Side-chain preferences of a nanobody against a Luteimonas surface-adhesin E family protein

The target is a surface-adhesin E family protein from Luteimonas: MTRLPPLLASLALLVTVAHTAQAARWLHVATTPGETVVEIDADAISGSGEQVQVWVRYLFGPDAGRVVAGQVAHQAVTLTRVDCGTRSSGVLESGYHDASGRVLRRQAYDAPRMEPIRQGSTMEAVAEQVCG

The starting binder is a nanobody, numbered sequentially along its chain: QVQLQESGGGSVQAGGSLKLSCAASGRSVSIGIMGWFRQAPGQDREFVATISSLGKTNYADSVKGRFTISRDNAKNTGYLQMNSLKPEDTAVYYCAAEVFDTEGRPPFDWYWGQGTQVTVSS

Structure prediction before any mutation:
């Protein structure tokens, strides 16, 4: 009758193979003179050829909130289409959030209204990041 | 096509007053935070004052107590009342604002006016 050996050092190396869902990585692309911070989700840029989609986050200054649905919004998040060929952009979806990140209003649009990207604008800074 | 147009600049003696106006025009405009910046020759553009859509104001220390920012949201117009003017207030004054459509939807973007000269002589 074989006996088990008396001791393995049971240092359970918890190798958590983290299949981590990749957390959004917000990349700073501009700060407005009004102190709105503009960021993109650099890990979730989609699309092909000349047209890309990117999530853009606008963090308003603490005193610069906007009333949305009777409450003060402290940030906005948009799904923005950038046409790198025509140098134009438009919004596919928008959301306003309070300071804790709670959604106050969300809208989706059937088609974005594409407008030319102005030189020196925050959207130019976004396009420079996504149109590579 | 959004435009910001300044008016009310000019020349005044030290101790005098001026009121600047900034009118936003374009189809379907809505104004978020708006403000005033200034640039003297050989200097960087500097912050003067901002006012949020809720009426919250911020001022540069150099103008506190002398300048008052205000806005009329129905007219998409902002104002800068400048009292007790000093020669060091001489600069080109630029209106600036975050602008979006009347439905309040993005993209938010920052627009500048063309500037208006303010000259304060001793």

All structures and binding effects described here are computed, not measured.

The first mutant, Glu98Thr+Phe108Trp, ranks far lower than the starting nanobody, which remains the template. In the template's CDR3, Glu98 hydrogen-bonds to target Thr32 and Thr36 and forms a salt bridge with Arg66, while Phe108 rests against target Tyr58, Phe60 and Ala76. The mutant cannot be placed reliably on the target, and neither substitution can be blamed alone.

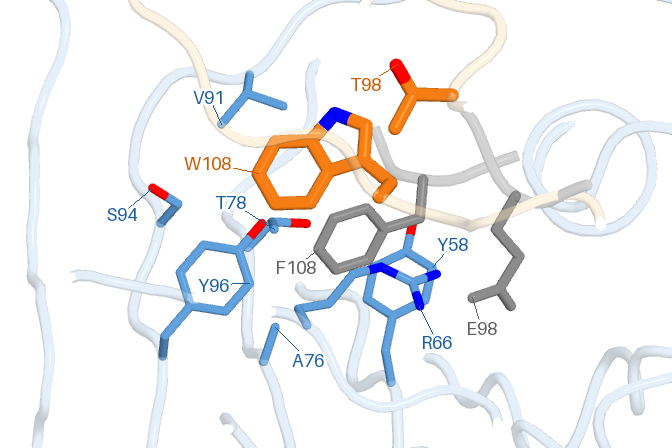
Glu98Thr+Phe108Trp near target Tyr58, Arg66 and Ala76, with old side chains gray, new ones orange and target residues blue. These views use one predicted model apiece and draw its polar contacts as dashes; some don't hold up in repeat predictions, and the text doesn't count them.

Trp110Asp, also in CDR3, is expected to reduce affinity sharply. The tryptophan lies across target Thr32, Pro33 and Gly34. Aspartate keeps the backbone hydrogen bond to target Arg118 but leaves that patch for Ser121 and Thr122. Its new polar contacts apparently cannot replace the packing of a ring.

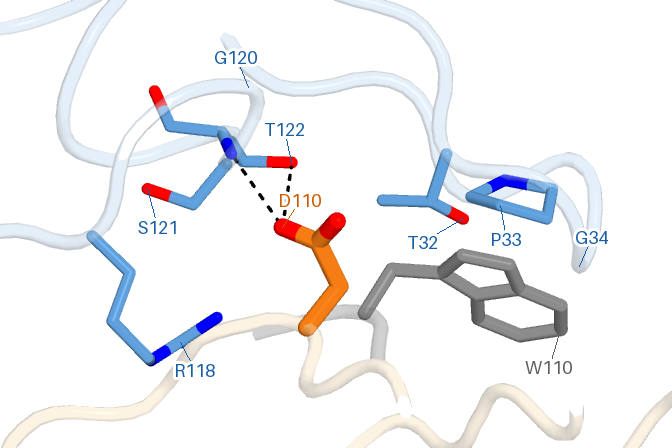
Trp110Asp with target Thr32, Pro33, Gly34 and Thr122.

Glu98Tyr ranks far below the template. Tyrosine still touches target Thr32 and Thr36, but both hydrogen bonds and the salt bridge to Arg66 disappear. This suggests that the site needs a hydrogen-bond partner more than added bulk.

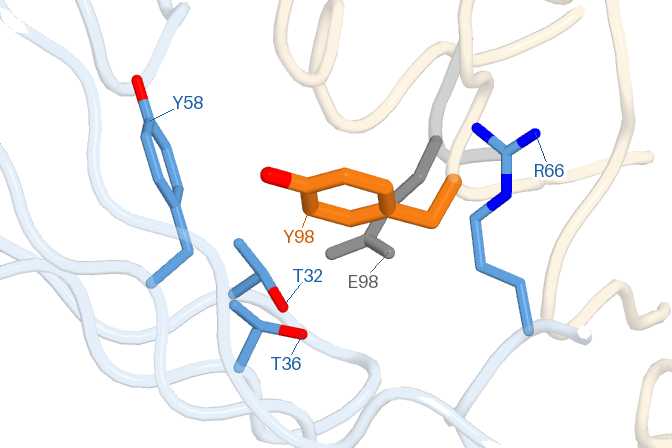
Glu98Tyr with target Thr32, Thr36 and Arg66.

Gly104Leu leaves predicted affinity essentially unchanged and is not retained. This CDR3 position keeps its backbone hydrogen bond to target Tyr96, and leucine adds contact with Val68 and Tyr96, to no evident benefit.

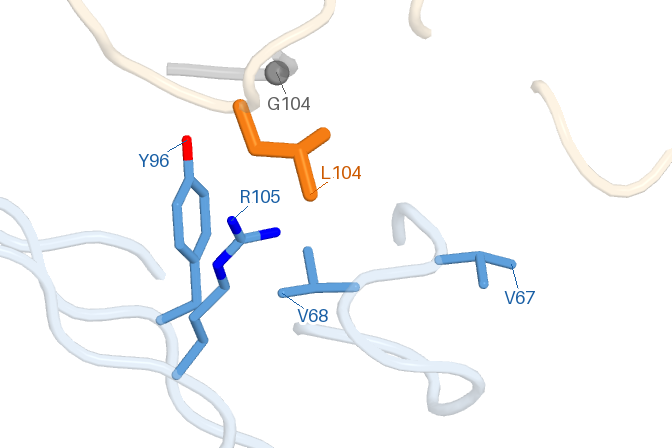
Gly104Leu with target Val68 and Tyr96.

Trp110His is expected to enhance affinity, and the mutant becomes the template. Histidine gives up target Gly34 but preserves the packing against Thr32 and Pro33 and the backbone bond to Arg118. Elsewhere, binder Arg27 gains a salt bridge to target Glu115, and binder Ser53 a hydrogen bond to the backbone of target Gly65. A smaller, more polar ring may fit better while still covering the proline that aspartate leaves.

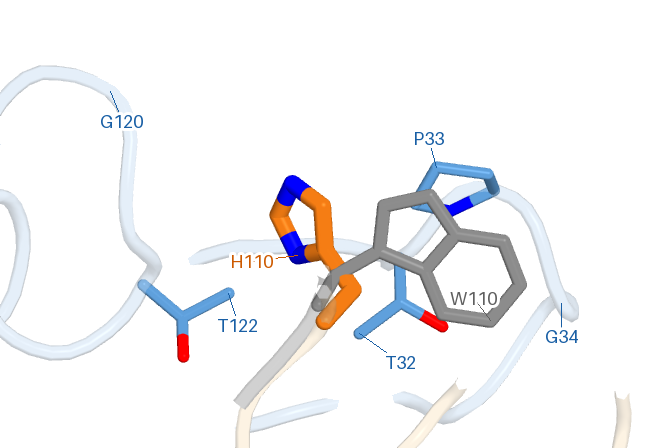
Trp110His with target Thr32, Pro33 and Gly34.

With Tyr111Gln, the design ranks far lower. The CDR3 tyrosine lies against target Arg118, and the glutamine mutant yields no dependable model of the complex. Aromatic rings pair well with the flat, charged end of arginine, which may be what glutamine fails to reproduce.

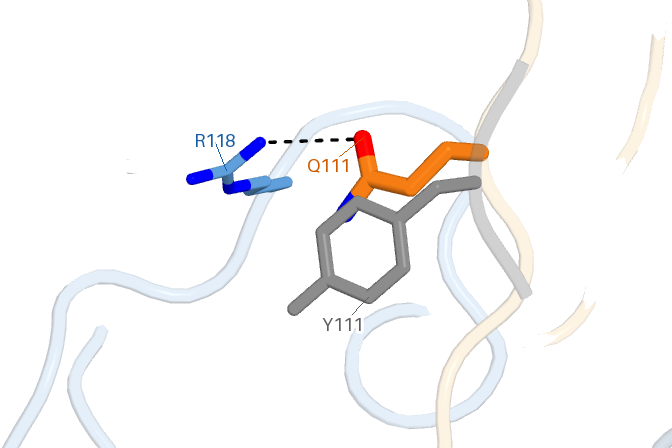
Tyr111Gln with target Arg118.

Arg105Ser+Pro106Ala ranks higher, and both CDR3 substitutions are carried forward. In the template, binder Arg105 sits near the similarly charged target Arg113, and Pro106 only grazes target Val91. Ser105 instead hydrogen-bonds to the target backbone at Val91, Ala111 and Arg113 and nestles against Tyr109 and Pro112, while Ala106 meets target Arg113 and Glu115. Relief of charge repulsion and a less constrained loop are both plausible causes, though their shares cannot be separated.

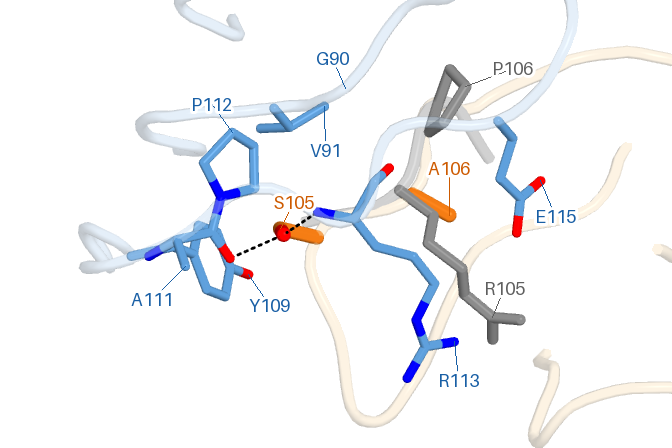
Arg105Ser+Pro106Ala with target Val91, Tyr109, Arg113 and Glu115.

A large reduction in affinity is predicted for Glu98Asp+Phe100Ile. Aspartate preserves the hydrogen bonds to target Thr32 and Thr36. Binder Phe100, however, packs against target Phe60, Arg66 and Tyr96, whereas isoleucine only brushes the latter two. Lost aromatic packing seems the likelier cause, although neither substitution is tested alone.

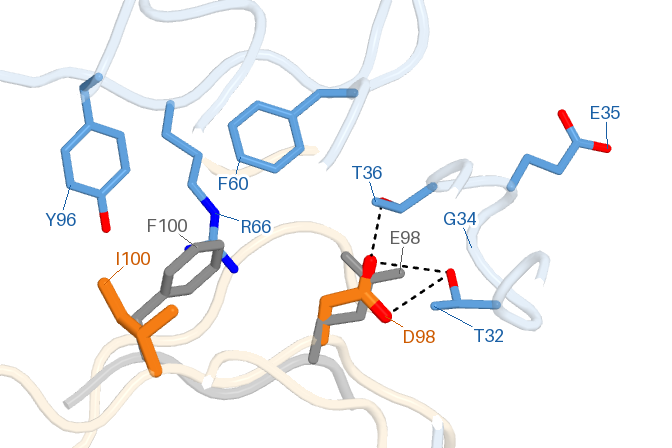
Glu98Asp+Phe100Ile with target Thr32, Thr36, Phe60, Arg66 and Tyr96.

Gly104Val ranks higher and joins the template. Glycine at this stage scarcely reaches target Tyr109 and Arg113, whereas the valine backbone hydrogen-bonds to Tyr109. Binder Phe100 also trades target Phe60 for Ala76, Thr78 and a backbone bond to Arg66, while binder Asp101 loses its salt bridge to target Arg113. Since valine's new contact runs through its backbone, the branched side chain may act by shaping the loop.

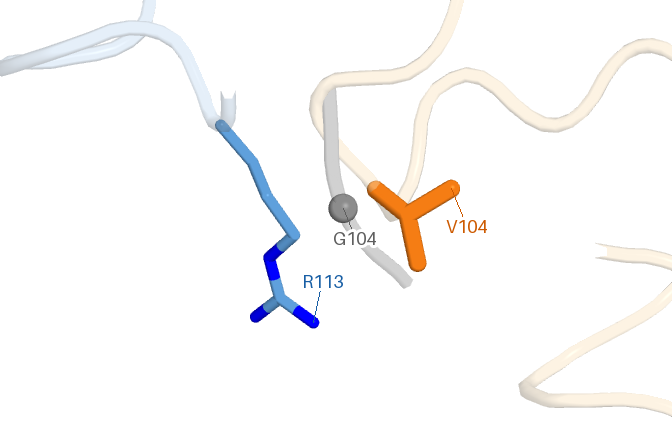
Gly104Val with target Arg113.

Thr102Tyr+His110Leu is expected to reduce affinity greatly. Thr102 in CDR3 sits against target Ser94 and Tyr96, and tyrosine exchanges Ser94 for target Val68 and Arg105. Leu110 keeps histidine's contacts with target Pro33 and Arg118 but loses Ser121. Either the added bulk or the loss of the polar ring could be responsible.

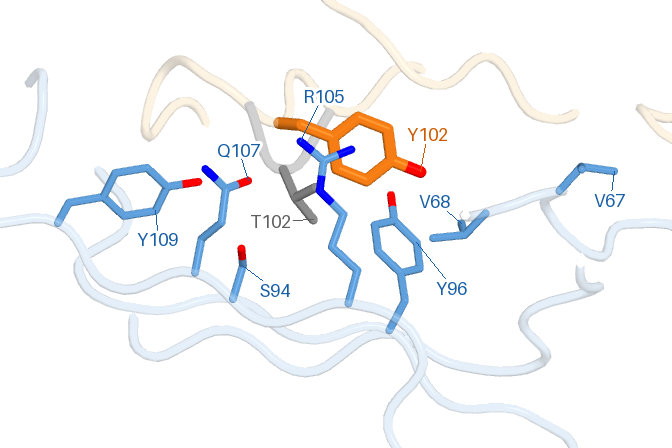
Thr102Tyr with target Val68, Ser94, Tyr96 and Arg105.

In CDR2, Leu54Asp ranks far lower. Leucine covers target Gly65, whereas aspartate finds no stable partner. The binder shifts, and its Ser52 loses a hydrogen bond to the backbone of target Asp63. A carboxylate is probably a poor replacement for nonpolar packing on a loop that already carries an acid.

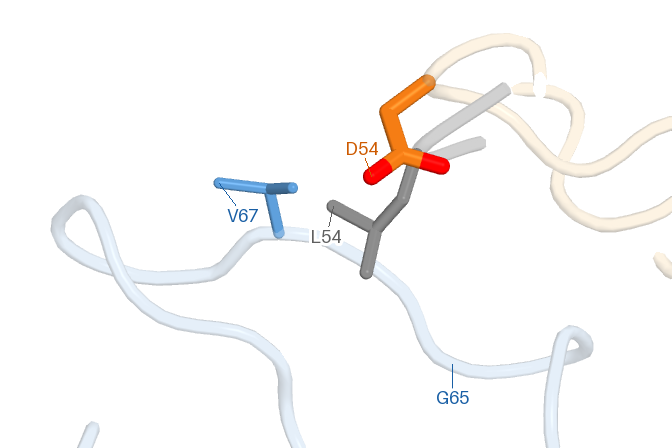
Leu54Asp with target Gly65 and Val67.

Val104Leu is expected to reduce affinity substantially. Leucine keeps the backbone bond to target Tyr109, adds one to Ser94 and touches target Tyr96 and Arg105. Binder Phe100, however, loses target Ala76, Thr78 and its backbone bond to Arg66, the contacts it gains with valine. Leucine is also no better than glycine in the starting nanobody, so valine's advantage probably comes from its shape more than from hydrophobicity.

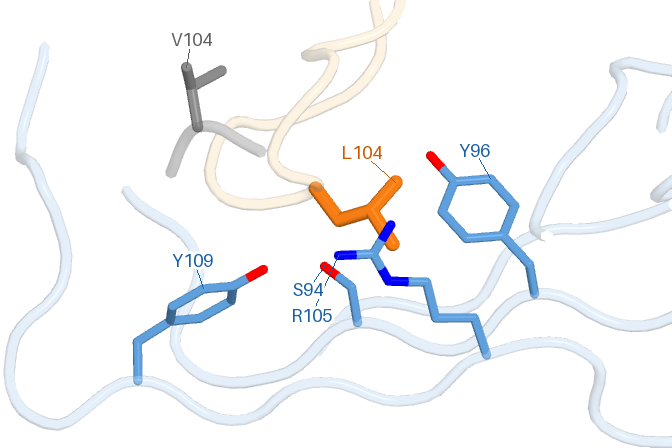
Val104Leu with target Ser94, Tyr96, Arg105 and Tyr109, the old binder overlaid on the new pose.

Val99Asp+Phe100Glu ranks far beneath the template. Binder Val99 makes only marginal contact with target Arg66, to which Asp99 forms a backbone hydrogen bond. Glu100 touches only that arginine, giving up phenylalanine's packing against target Ala76, Thr78, Ser94 and Tyr96, and several CDR2 contacts vanish. Two acids near an arginine apparently cannot make up for these losses.

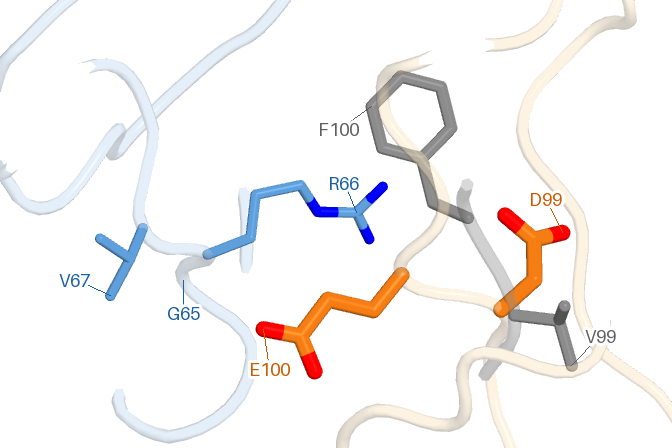
Val99Asp+Phe100Glu with target Gly65, Arg66 and Val67, the old binder overlaid on the new pose.

For Ser53Asn, the expected reduction in affinity is large. The CDR2 serine hydrogen-bonds to the backbone of target Gly65, while asparagine merely skims Gly65 to Val67. The salt bridge from binder Arg27 to target Glu115 also goes. The longer amide may be unable to match the geometry of a short hydroxyl.

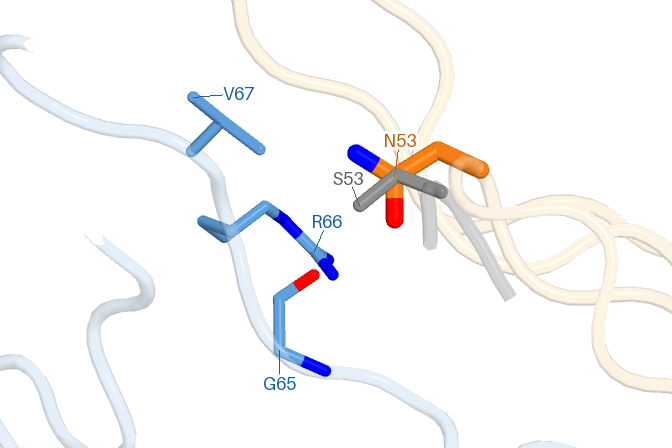
Ser53Asn with target Gly65, Arg66 and Val67.

Ser52Trp ranks much lower. Tryptophan replaces serine's hydrogen bond to the backbone of target Asp63 with packing against Asp63 and Ala64. Its CDR2 neighbours gain hydrogen bonds, but binder Arg27 parts from target Arg113 and Glu115, and framework Phe37 from target Pro33. The large ring seems to disturb the fit well beyond its own site.

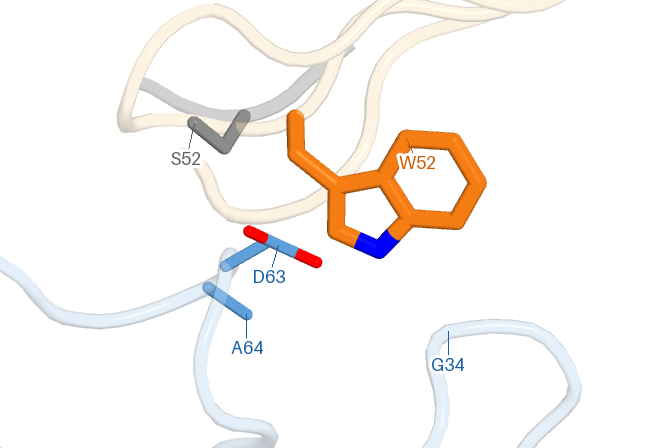
Ser52Trp with target Gly34, Asp63 and Ala64.

Asp109Asn is predicted to reduce affinity severely. This CDR3 aspartate forms a salt bridge with target Arg118 and hydrogen-bonds to the Thr122 side chain and the backbone of Thr122 and Met123. With asparagine, no trustworthy binding arrangement emerges. Because the two residues are nearly the same size, the charged carboxylate is probably what matters.

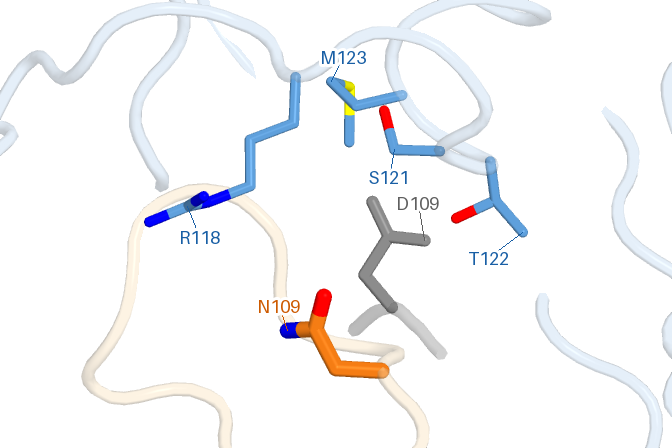
Asp109Asn with target Arg118, Ser121, Thr122 and Met123.

The best design carries Gly104Val+Arg105Ser+Pro106Ala+Trp110His, ranks far higher than the starting nanobody and has a confidently modelled interface: QVQLQESGGGSVQAGGSLKLSCAASGRSVSIGIMGWFRQAPGQDREFVATISSLGKTNYADSVKGRFTISRDNAKNTGYLQMNSLKPEDTAVYYCAAEVFDTEVSAPFDHYWGQGTQVTVSS

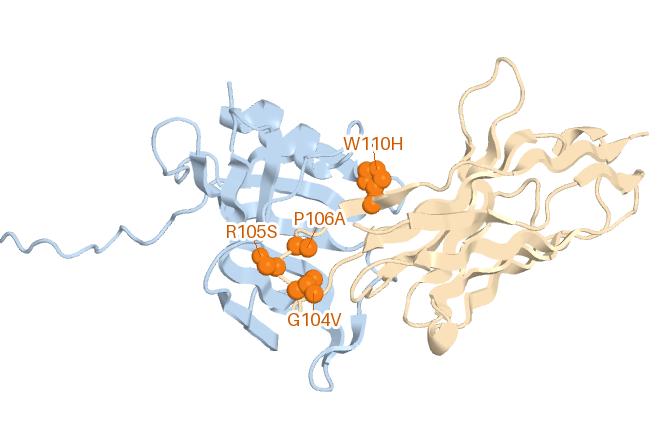
The final complex, with the target pale blue, the binder pale orange and the substituted side chains as orange spheres.

The predictions favor a binder whose CDR3 carries most of the interface. It should offer a carboxylate at position 109 for target Arg118, Thr122 and Met123, and a hydrogen-bonding acid at 98 for target Thr32 and Thr36. Rings appear preferred at 110, where histidine covers target Pro33, and at 111, against target Arg118. Binder Phe100 and Phe108 also seem worth keeping, although the evidence comes only from double mutants. Valine is favored at 104, followed by the small, uncharged pair Ser105 and Ala106 near target Arg113.

In CDR2, the models favor serines at 52 and 53 to bond with the backbone of target Asp63 and Gly65, and a nonpolar leucine at 54. They argue against enlarging those serines, placing acids at 54 or 110, neutralizing Asp109 and, more tentatively, keeping a positive charge at 105. Larger side chains that add local contacts at the expense of existing ones are not expected to enhance affinity.